# Tuning a Nanobody Against a TetR-Family Regulator, Replacement by Replacement

The target is a probable transcriptional regulator, a TetR family protein from Actinomycetes.

Target sequence: MTREPKQDRSRVTRGHLLEVTIDCLAESGWGATTVSLVAQRAGVSRGATQHHFPTREDLITAALEVMFDARMEQARREATDLPTGEGRTEAVVSRLVDYYTGTLFKAALQVWTAAAADPELRARIVPLEERFGRVAHRTAVEHFGFDDADPVAHRLVQATLDLARGLGLADVLTDDSKRRAEIVRQWAAQLDAALPRSGELAEPRSGELVEPRSGELVEPRSGESVEPRSGESVEPRSLDVAVLD

Starting design, a nanobody: QVQLVESGGGSVQAGGSLRLSCAASGSTSSIKMMGWFRQAPGKEREGVAALFTLSGITYYADSVKGRFTVSLDNAKNTVYLQMNSLKPEDTALYYCAAAKRSSPDPLSTETFDYWGQGTQVTVSA

Folding the sequences together gives this model.
Amino acid sequence: MTREPKQDRSRVTRGHLLEVTIDCLAESGWGATTVSLVAQRAGVSRGATQHHFPTREDLITAALEVMFDARMEQARREATDLPTGEGRTEAVVSRLVDYYTGTLFKAALQVWTAAAADPELRARIVPLEERFGRVAHRTAVEHFGFDDADPVAHRLVQATLDLARGLGLADVLTDDSKRRAEIVRQWAAQLDAALPRSGELAEPRSGELVEPRSGELVEPRSGESVEPRSGESVEPRSLDVAVLD
Amino acid sequence: QVQLVESGGGSVQAGGSLRLSCAASGSTSSIKMMGWFRQAPGKEREGVAALFTLSGITYYADSVKGRFTVSLDNAKNTVYLQMNSLKPEDTALYYCAAAKRSSPDPLSTETFDYWGQGTQVTVSA
């Protein structure tokens, strides 16, 4: 065999350049990531690189868009492995956090911060950020199985994505995977408590009962009608200014 | 640093299907590419399929396009090769491979640093 045709090599080269771009952004930052550096690290001539991507901005936006789309397609394929009952919420939160602790997010962070100070770059990046946000939210809603028309569910999915981004930011400087896993587990429990899936309780796994009936321990507010009333002051919480490690 | 263990090989009649698995262990977070190669007796090892682990973008040799599908399960650090419509010429020892860098030559043996021991696939007429 087996020389590949020129068109096949061009397609492979384009994909390779995009992968290298993401790595350069994540490892070396925005300022160092030039067409010349990407070409050098990819082992591709500058001319061939410019044939595919005439400008730095073309290269970077193509890399972010292609990698995001491929990642979302992979997430759809992986959805069939999600638990159908207990553990589903935690699995979805964990997968979201994995996305934001990966190389694609680190690269995107470099571009987002650069765009904040560069109006021309910002004009290119804002539409991508808006699309990425919409797709990520819709995907999360689908994978959780929450009703997005419920405003509580909608805001909690938004909060979950913000949490995942924050955990990703925390991962940039140090590997805190153990602490991160504990936070994921706790947050998933809070989501389940806040968004019970009563419609799904009718399909427990064979031989397994869902959580205890709500009329017992699971009514933490049942012994107390603590609906905020007009004129009732909320007890100031001793603000847990917990030190995060 | 990276260990690769293949499984799923065996014998099948032409037209049949097999699914190969390759479990990666060790320093797997640094793997940028994974792929499948094969070597028939008396022939050189040739690339079959590969993917970039970040994007999931895949590449295939012409001889297997449309019949084989490579995929990755990141949670299990496992790459798969689904082989459908098998032909006797697909008979070979199949190797899993991994690289800590991406490459413009994803089906070249020189791209990959880590290799499994191989699993035999035999397709009878």
């Amino acid at each position: 065999m087996t020389r590949e045709p020129k068109q096949d090599r061009s397609r492979v080269t384009r994909g390779h350049l995009l992968e290298v771009t993401i790595d350069c952004l994540a490892e070396s930052g925005w300022g160092a990531t030039t067409v010349s550096l990407v070409a050098q690290r990819a082992g591709v001539s500058r001319g061939a690189t410019q044939h595919h991507f005439p400008t730095r901005e073309d290269l970077i936006t193509a890399a972010l868009e292609v990698m995001f789309d491929a990642r979302m397609e992979q997430a759809r394929r992986e959805a069939t492995d999600l638990p159908t009952g207990e553990g589903r919420t935690e699995a979805v939160v964990s997968r979201l956090v994995d996305y934001y602790t990966g190389t694609l997010f680190k690269a995107a962070l470099q571009v987002w911060t650069a765009a904040a100070a560069d109006p021309e770059l910002r004009a290119r990046i804002v539409p991508l950020e808006e699309r990425f946000g919409r797709v990520a939210h819709r995907t999360a809603v689908e994978h959780f199985g929450f009703d997005d028309a419920d405003p509580v569910a909608h805001r909690l999915v938004q909060a979950t994505l913000d949490l995942a981004r924050g955990l990703g930011l925390a991962d940039v400087l140090t590997d805190d995977s153990k602490r991160r896993a504990e936070i994921v587990r706790q947050w998933a429990a809070q989501l389940d408590a806040a968004l019970p899936r009563s419609g799904e309780l009718a399909e427990p796994r064979s031989g397994e009962l869902v959580e205890p009936r709500s009329g017992e321990l699971v009514e933490p507010r049942s012994g107390e009608s603590v609906e905020p009333r007009s004129g009732e002051s909320v007890e100031p919480r001793s603000l847990d200014v917990a030190v995060l490690d | 640093q990276v260990q690769l263990v293949e499984s799923g090989g065996g014998s099948v009649q032409a037209g049949g299907s097999l699914r190969l698995s390759c479990a990666a262990s060790g320093s797997t977070s640094s793997i940028k590419m994974m792929g499948w190669f094969r070597q028939a007796p008396g022939k050189e090892r040739e690339g079959v399929a590969a993917l970039f682990t970040l994007s999931g973008i895949t590449y295939y040799a012409d001889s297997v396009k449309g019949r084989f599908t490579v995929s990755l399960d990141n949670a299990k650090n496992t790459v798969y090769l689904q082989m459908n419509s098998l032909k006797p010429e697909d008979t070979a020892l199949y190797y899993c491979a991994a690289a800590k860098r991406s490459s413009p030559d994803p089906l070249s043996t020189e791209t990959f640093d880590y290799w499994g021991q191989g699993t035999q696939v035999t397709v009878s007429a």

Nothing here was measured in a laboratory: the structures were computed, and each effect was called from a structure prediction model's own score for the interface.

## L54R in CDR2

The first template was the starting design itself. Counting sequentially along the nanobody chain, its Leu54 sat in CDR2 and made nonpolar contact with the target's Ile22 and Thr103. The replacement put a long, positively charged arginine there.

The predicted effect was positive, and plainly so; the L54R design became the new template. Arg54 formed salt bridges with the target's Glu19 and Asp23, hydrogen-bonded to the backbone of Glu19, and kept its contact with Ile22. Elsewhere, the binder's Asn74 gained a hydrogen bond to the target's Gln74. A likely reason is charge: two acidic target residues lay within reach of a side chain that had been neutral.

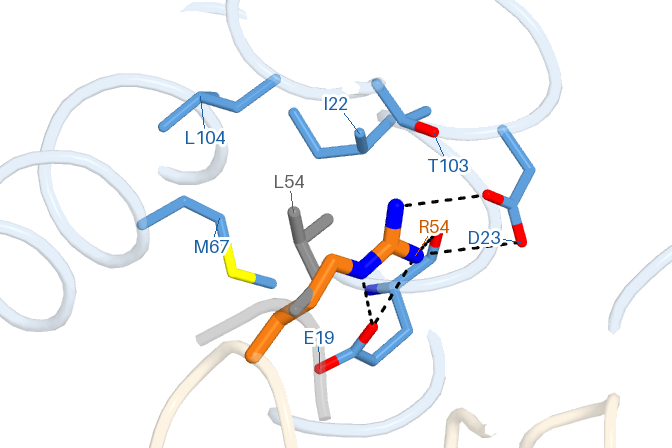
Close-up of L54R, with the old leucine in gray, the new arginine in orange, and target residues including Glu19, Ile22 and Asp23 in blue. Each close-up shows one of several predicted models, with close polar atoms joined by dashes; only those that persist from model to model count as bonds in the text.

## K32Y in CDR1

Lys32 of the binder, in CDR1, formed a salt bridge with the target's Asp23. The replacement exchanged this charged side chain for a neutral, aromatic one.

This was a far poorer predicted binder, so the template stayed as it was. Tyr32 still touched Asp23 and hydrogen-bonded to it, but the whole pose shifted. The binder's Phe52 lost its contacts with the target's Gly15 and His16, and Arg54 lost Ile22. Probably a neutral tyrosine could not make up for the lost attraction between opposite charges.

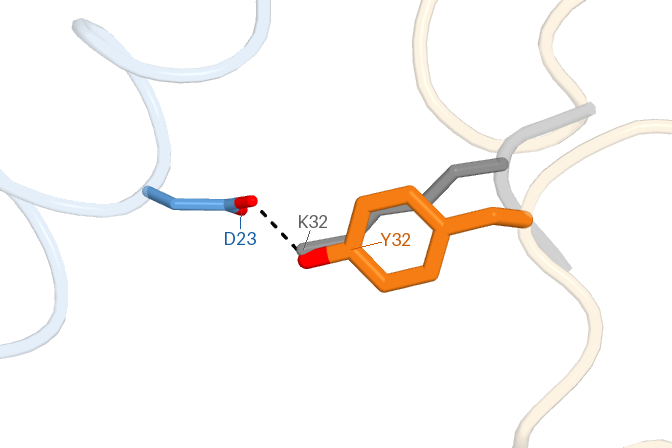
Close-up of K32Y beside the target's Asp23.

## R54K in CDR2

The next design returned to position 54, where the template's Arg54 held Glu19 and Asp23 of the target through salt bridges and also lay against Ile22. Lysine keeps the positive charge but carries a different end group.

Predicted binding was much weaker, and Arg54 was retained. The model gave no trustworthy placement for the variant, so its contacts cannot be read. One inference is that charge alone was not enough here: arginine can offer more hydrogen bonds than lysine, and the template used both salt bridges and a hydrogen bond.

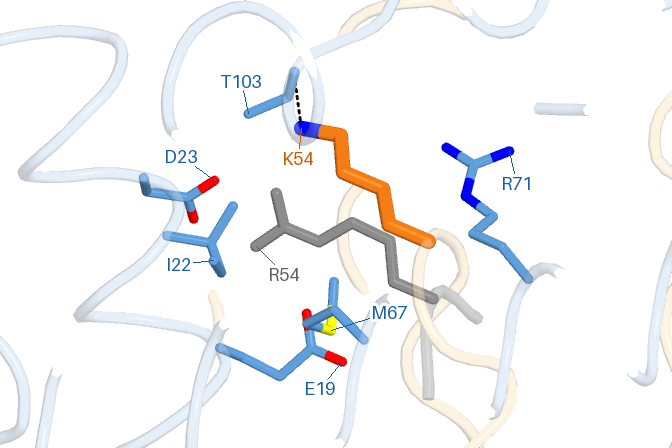
Close-up of R54K, with target residues including Glu19, Ile22 and Asp23.

## S55W in CDR2

Ser55 of the binder, next along CDR2, rested against the target's Met67. The replacement swapped one of the smallest side chains for the largest.

The replacement was predicted to impair binding severely, and the template was unchanged. The model did not settle on a reliable arrangement, so no new contacts can be described. The likely problem was size, since a bulky indole had to fit where a small serine had been.

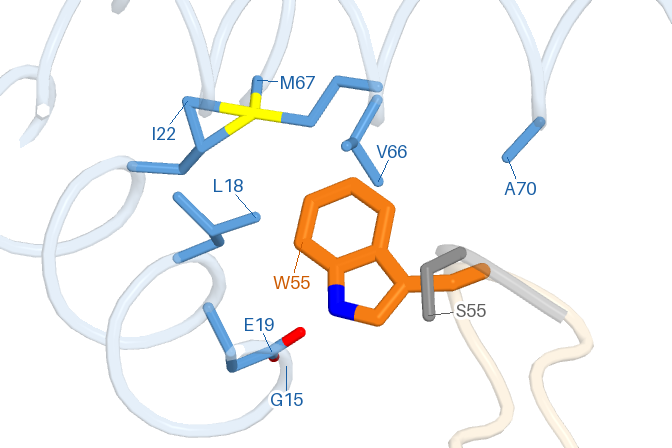
Close-up of S55W, with target residues including Glu19, Val66 and Met67.

## R54V in CDR2

Arg54 was tested again, still with its salt bridges to the target's Glu19 and Asp23 and its contact with Ile22. Valine is short, nonpolar and uncharged.

The predicted effect was strongly negative, and the template again kept its arginine. Here too the computed pose was too uncertain to interpret. Valine could not form the salt bridges, which probably accounts for at least part of the loss.

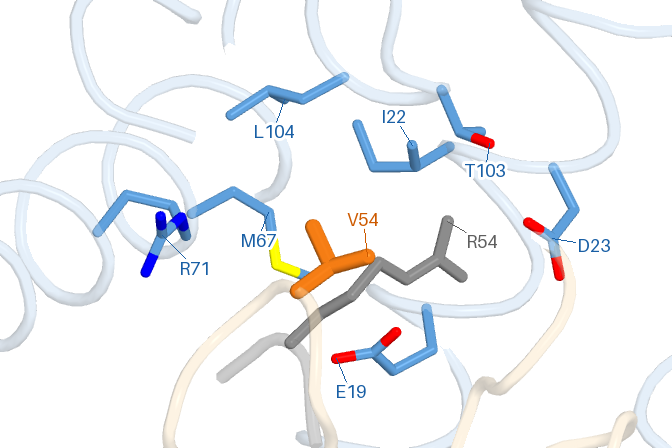
Close-up of R54V, with target residues including Glu19, Ile22 and Asp23.

## S103T in CDR3

Ser103 of the binder, in CDR3, made a hydrogen bond to the target's His16 through its own backbone. Threonine adds one methyl group to the side chain and keeps the hydroxyl.

Predicted binding was essentially unchanged, and the template was kept. Thr103 made the same backbone hydrogen bond to His16. Some contacts moved elsewhere: the binder's Tyr59 lost its hydrogen bond to the backbone of the target's Arg11 and touched Asp8 instead. The near-neutral result fits a contact that relies on backbone rather than side chain.

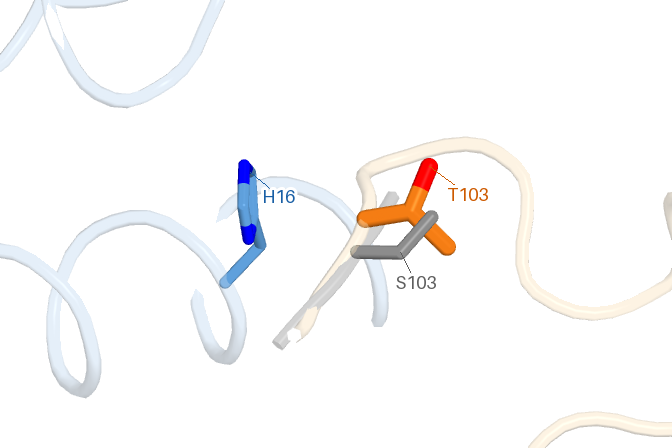
Close-up of S103T beside the target's His16.

## S55D in CDR2

Ser55, lying against the target's Met67, was next replaced by aspartate, which is far smaller than tryptophan but negatively charged.

The design was a far poorer predicted binder, and Ser55 stayed in the template. The variant had no dependable pose of its own. A reasonable inference is repulsion, because the target's acidic Glu19 is close to this position.

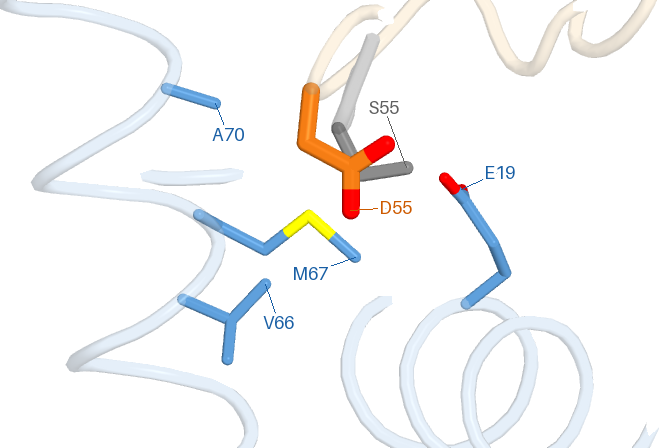
Close-up of S55D, the variant laid onto the earlier design's pose, with target residues including Glu19, Val66 and Met67.

## F52K in CDR2

Phe52 of the binder, in CDR2, lay against the target's Gly15, His16 and Glu19. The replacement traded its aromatic ring for a flexible, positively charged chain.

It was predicted to weaken binding greatly, and the template did not change. The model offered no confident view of how Lys52 would sit. Although an acidic neighbor, Glu19, was at hand, a positive charge apparently did not compensate for the lost aromatic surface.

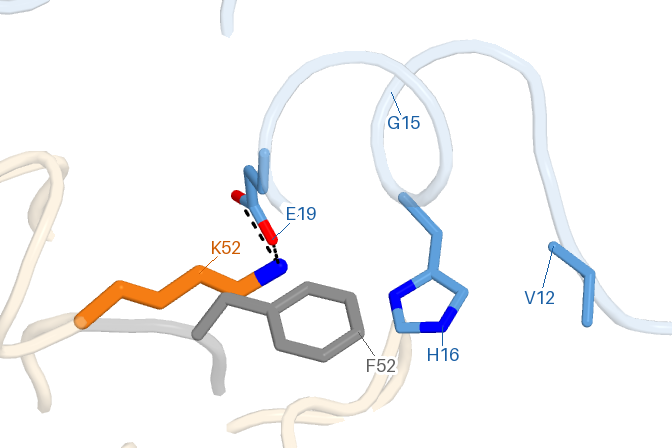
Close-up of F52K, with target residues Val12, Gly15, His16 and Glu19.

## I57Q in CDR2

Ile57 of the binder, toward the end of CDR2, made only light contact with the target's Arg11 and Gly15. Glutamine brought a polar amide in place of a nonpolar side chain.

The replacement was predicted to improve binding plainly, and the design carrying both L54R and I57Q became the template. Gln57 itself still made only slight contacts, now with Gly15 and Val66. Arg54 gained contact with the target's Met67, while Tyr59 lost its hydrogen bond to the backbone of Arg11. These modest changes do not clearly explain the gain.

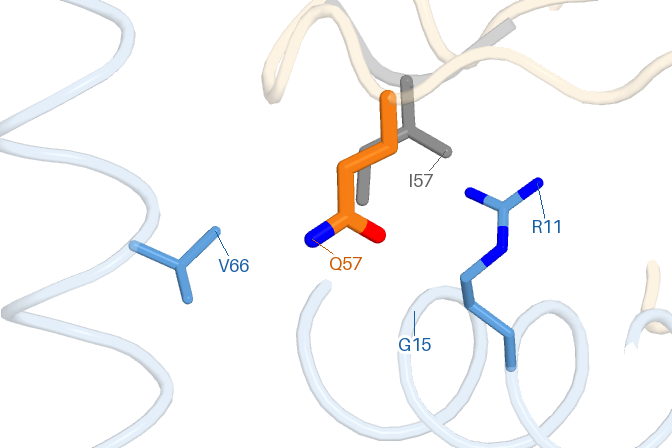
Close-up of I57Q, with target residues Arg11, Gly15 and Val66.

## Q57N in CDR2

The new Gln57, lightly touching the target's Gly15 and Val66, was then replaced by asparagine. This has the same amide group on a shorter side chain.

Predicted binding was weaker, though the drop was less severe than in most of the setbacks above, and Gln57 was kept. Asn57 retained the slight contact with Gly15 but not the one with Val66. The shorter reach is a plausible cause.

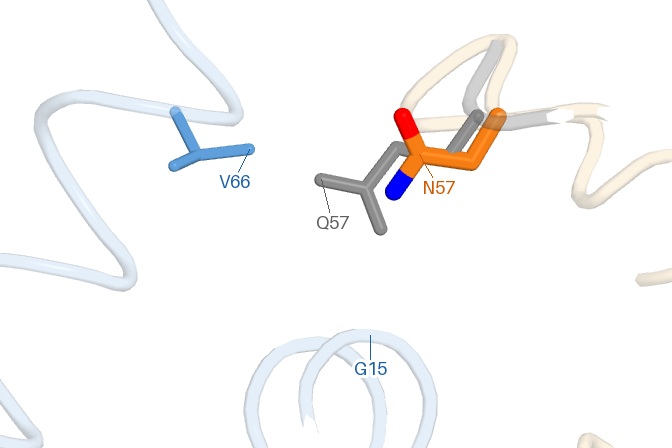
Close-up of Q57N, with target residues Gly15 and Val66.

## L107I in CDR3

Leu107 of the binder, in CDR3, only grazed the target's Glu4. Isoleucine has the same size and nonpolar character, with its branch placed differently.

Despite how conservative the replacement was, the predicted effect was strongly negative, and the template kept Leu107. Ile107 had no steady contact with the target. Losing so slight a touch hardly explains so large a drop, and the contacts offer no better answer.

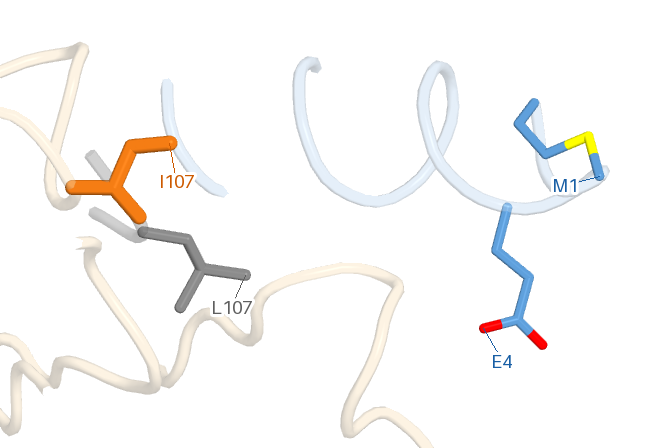
Close-up of L107I, with target residues Met1 and Glu4.

## S102K in CDR3

Ser102 of the binder, in CDR3, hydrogen-bonded to the target's His16 and lay against Glu19. Lysine introduced a long, positively charged side chain.

This design was predicted to bind far more weakly, so the template stood. No reliable placement emerged for Lys102. Opposite charge near Glu19 might have seemed attractive, but the longer chain probably did not suit a spot filled by a small serine.

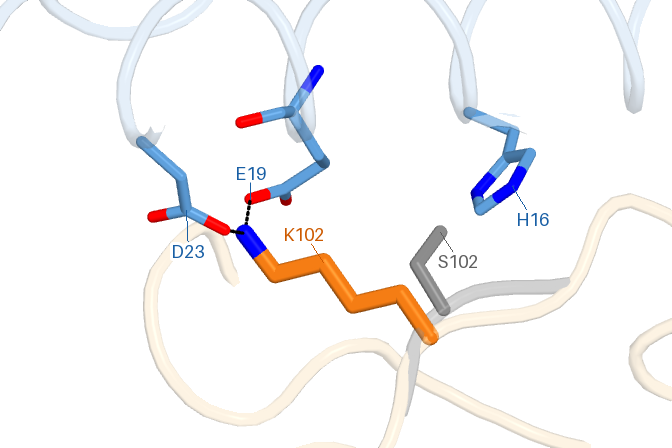
Close-up of S102K, with target residues His16, Glu19 and Asp23.

## S102N in CDR3

The same Ser102, with its hydrogen bond to His16 and its contact with Glu19, was next replaced by asparagine, which is polar and uncharged but larger than serine.

Again the replacement was predicted to impair binding badly, and Ser102 remained. Asn102 still touched the target's Glu19, but the hydrogen bond to His16 was gone. That loss is the likeliest reason the contacts offer.

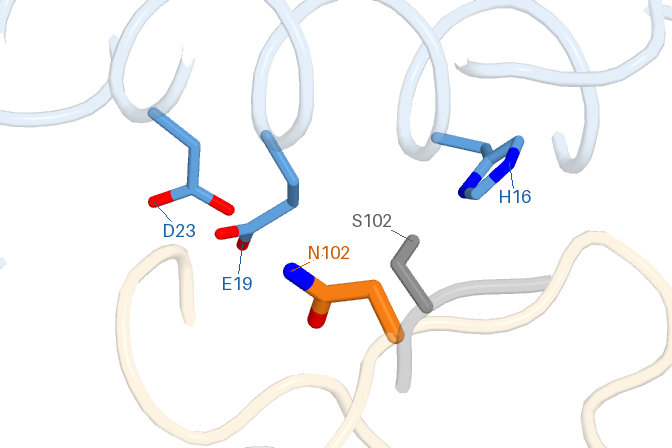
Close-up of S102N, with target residues His16, Glu19 and Asp23.

## Y59F in CDR2

Tyr59 of the binder, at the end of CDR2, lay against the target's Arg11 and Val12. Its hydrogen bond to the Arg11 backbone had already gone when I57Q was adopted. Phenylalanine keeps the ring and removes the hydroxyl.

The predicted effect was plainly positive, and this design became the template. Phe59 kept its contact with Val12, while the binder's Gln57 gained a hydrogen bond to the backbone of Arg11. A less polar ring may simply have suited the nonpolar Val12 better, at no cost in hydrogen bonds.

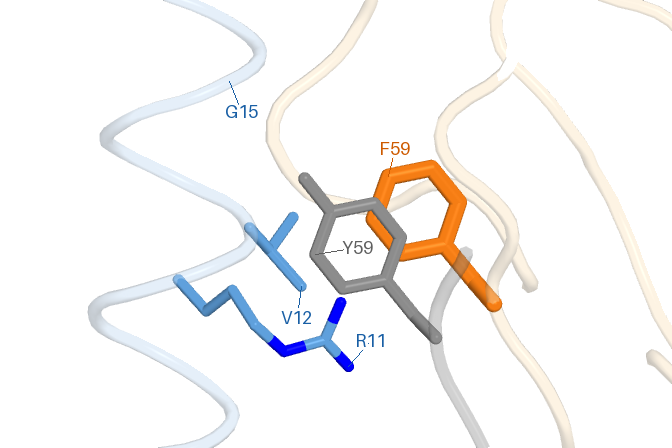
Close-up of Y59F, with target residues Arg11, Val12 and Gly15.

## F52S in CDR2

Phe52, still lying against the target's Gly15, His16 and Glu19, was finally replaced by serine, which is small and polar.

Predicted binding was much weaker, and the template was left alone. The model could not place the variant with confidence. Serine lacks the bulk to cover the surface that phenylalanine covered, which is the probable reason.

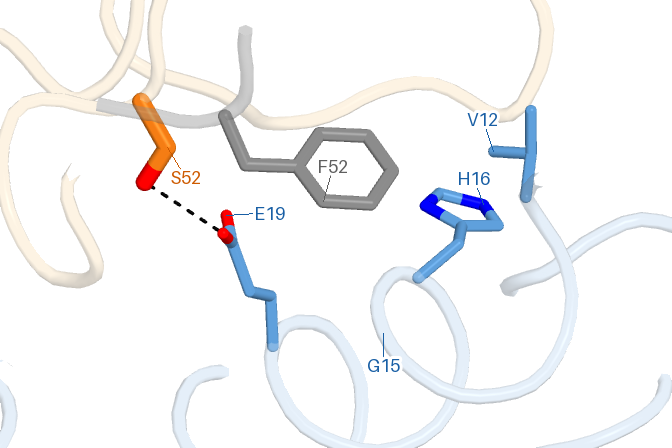
Close-up of F52S, with target residues Val12, Gly15, His16 and Glu19.

## The final design

The best predicted binder was the design carrying L54R, I57Q and Y59F, and it was predicted to bind far better than the starting design.

Final design: QVQLVESGGGSVQAGGSLRLSCAASGSTSSIKMMGWFRQAPGKEREGVAALFTRSGQTFYADSVKGRFTVSLDNAKNTVYLQMNSLKPEDTALYYCAAAKRSSPDPLSTETFDYWGQGTQVTVSA

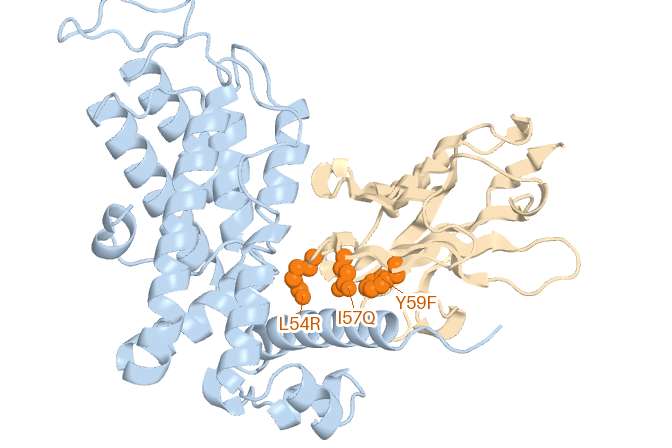
The whole final complex, with the target in pale blue, the binder in pale orange, and the side chains that differ from the start as orange spheres.

## What this target wants from a binder

The predictions favored positive charge facing the target's acidic Glu19 and Asp23, but only in the right places. Position 54 favored arginine over leucine, lysine and valine, and position 32 favored lysine over tyrosine, the only alternative tried. Lysine at 52 or 102 was strongly disfavored, so adding positive charge near these acids was no general remedy.

Position 52 called for a large aromatic side chain against Gly15, His16 and Glu19. Position 59 favored phenylalanine over tyrosine beside Val12. Position 57 favored glutamine over both isoleucine and the shorter asparagine, though its benefit is only partly explained.

Small side chains mattered where space or hydrogen bonds seemed limiting. Serine was best at 55, where bulk and negative charge both fared badly, and at 102, where it hydrogen-bonded to His16. Position 103 tolerated threonine. Leucine at 107 was better left alone, for reasons the contacts do not show.

Other parts of the interface were never tested. Pro104 and Pro106 of the binder touched His16 and Val12, and Lys65 formed a salt bridge with the target's Asp8. The binder's Asp62 and Asp73 lay close to the target's Asp8 and Asp81, and whether relieving those like charges would help remains an open question.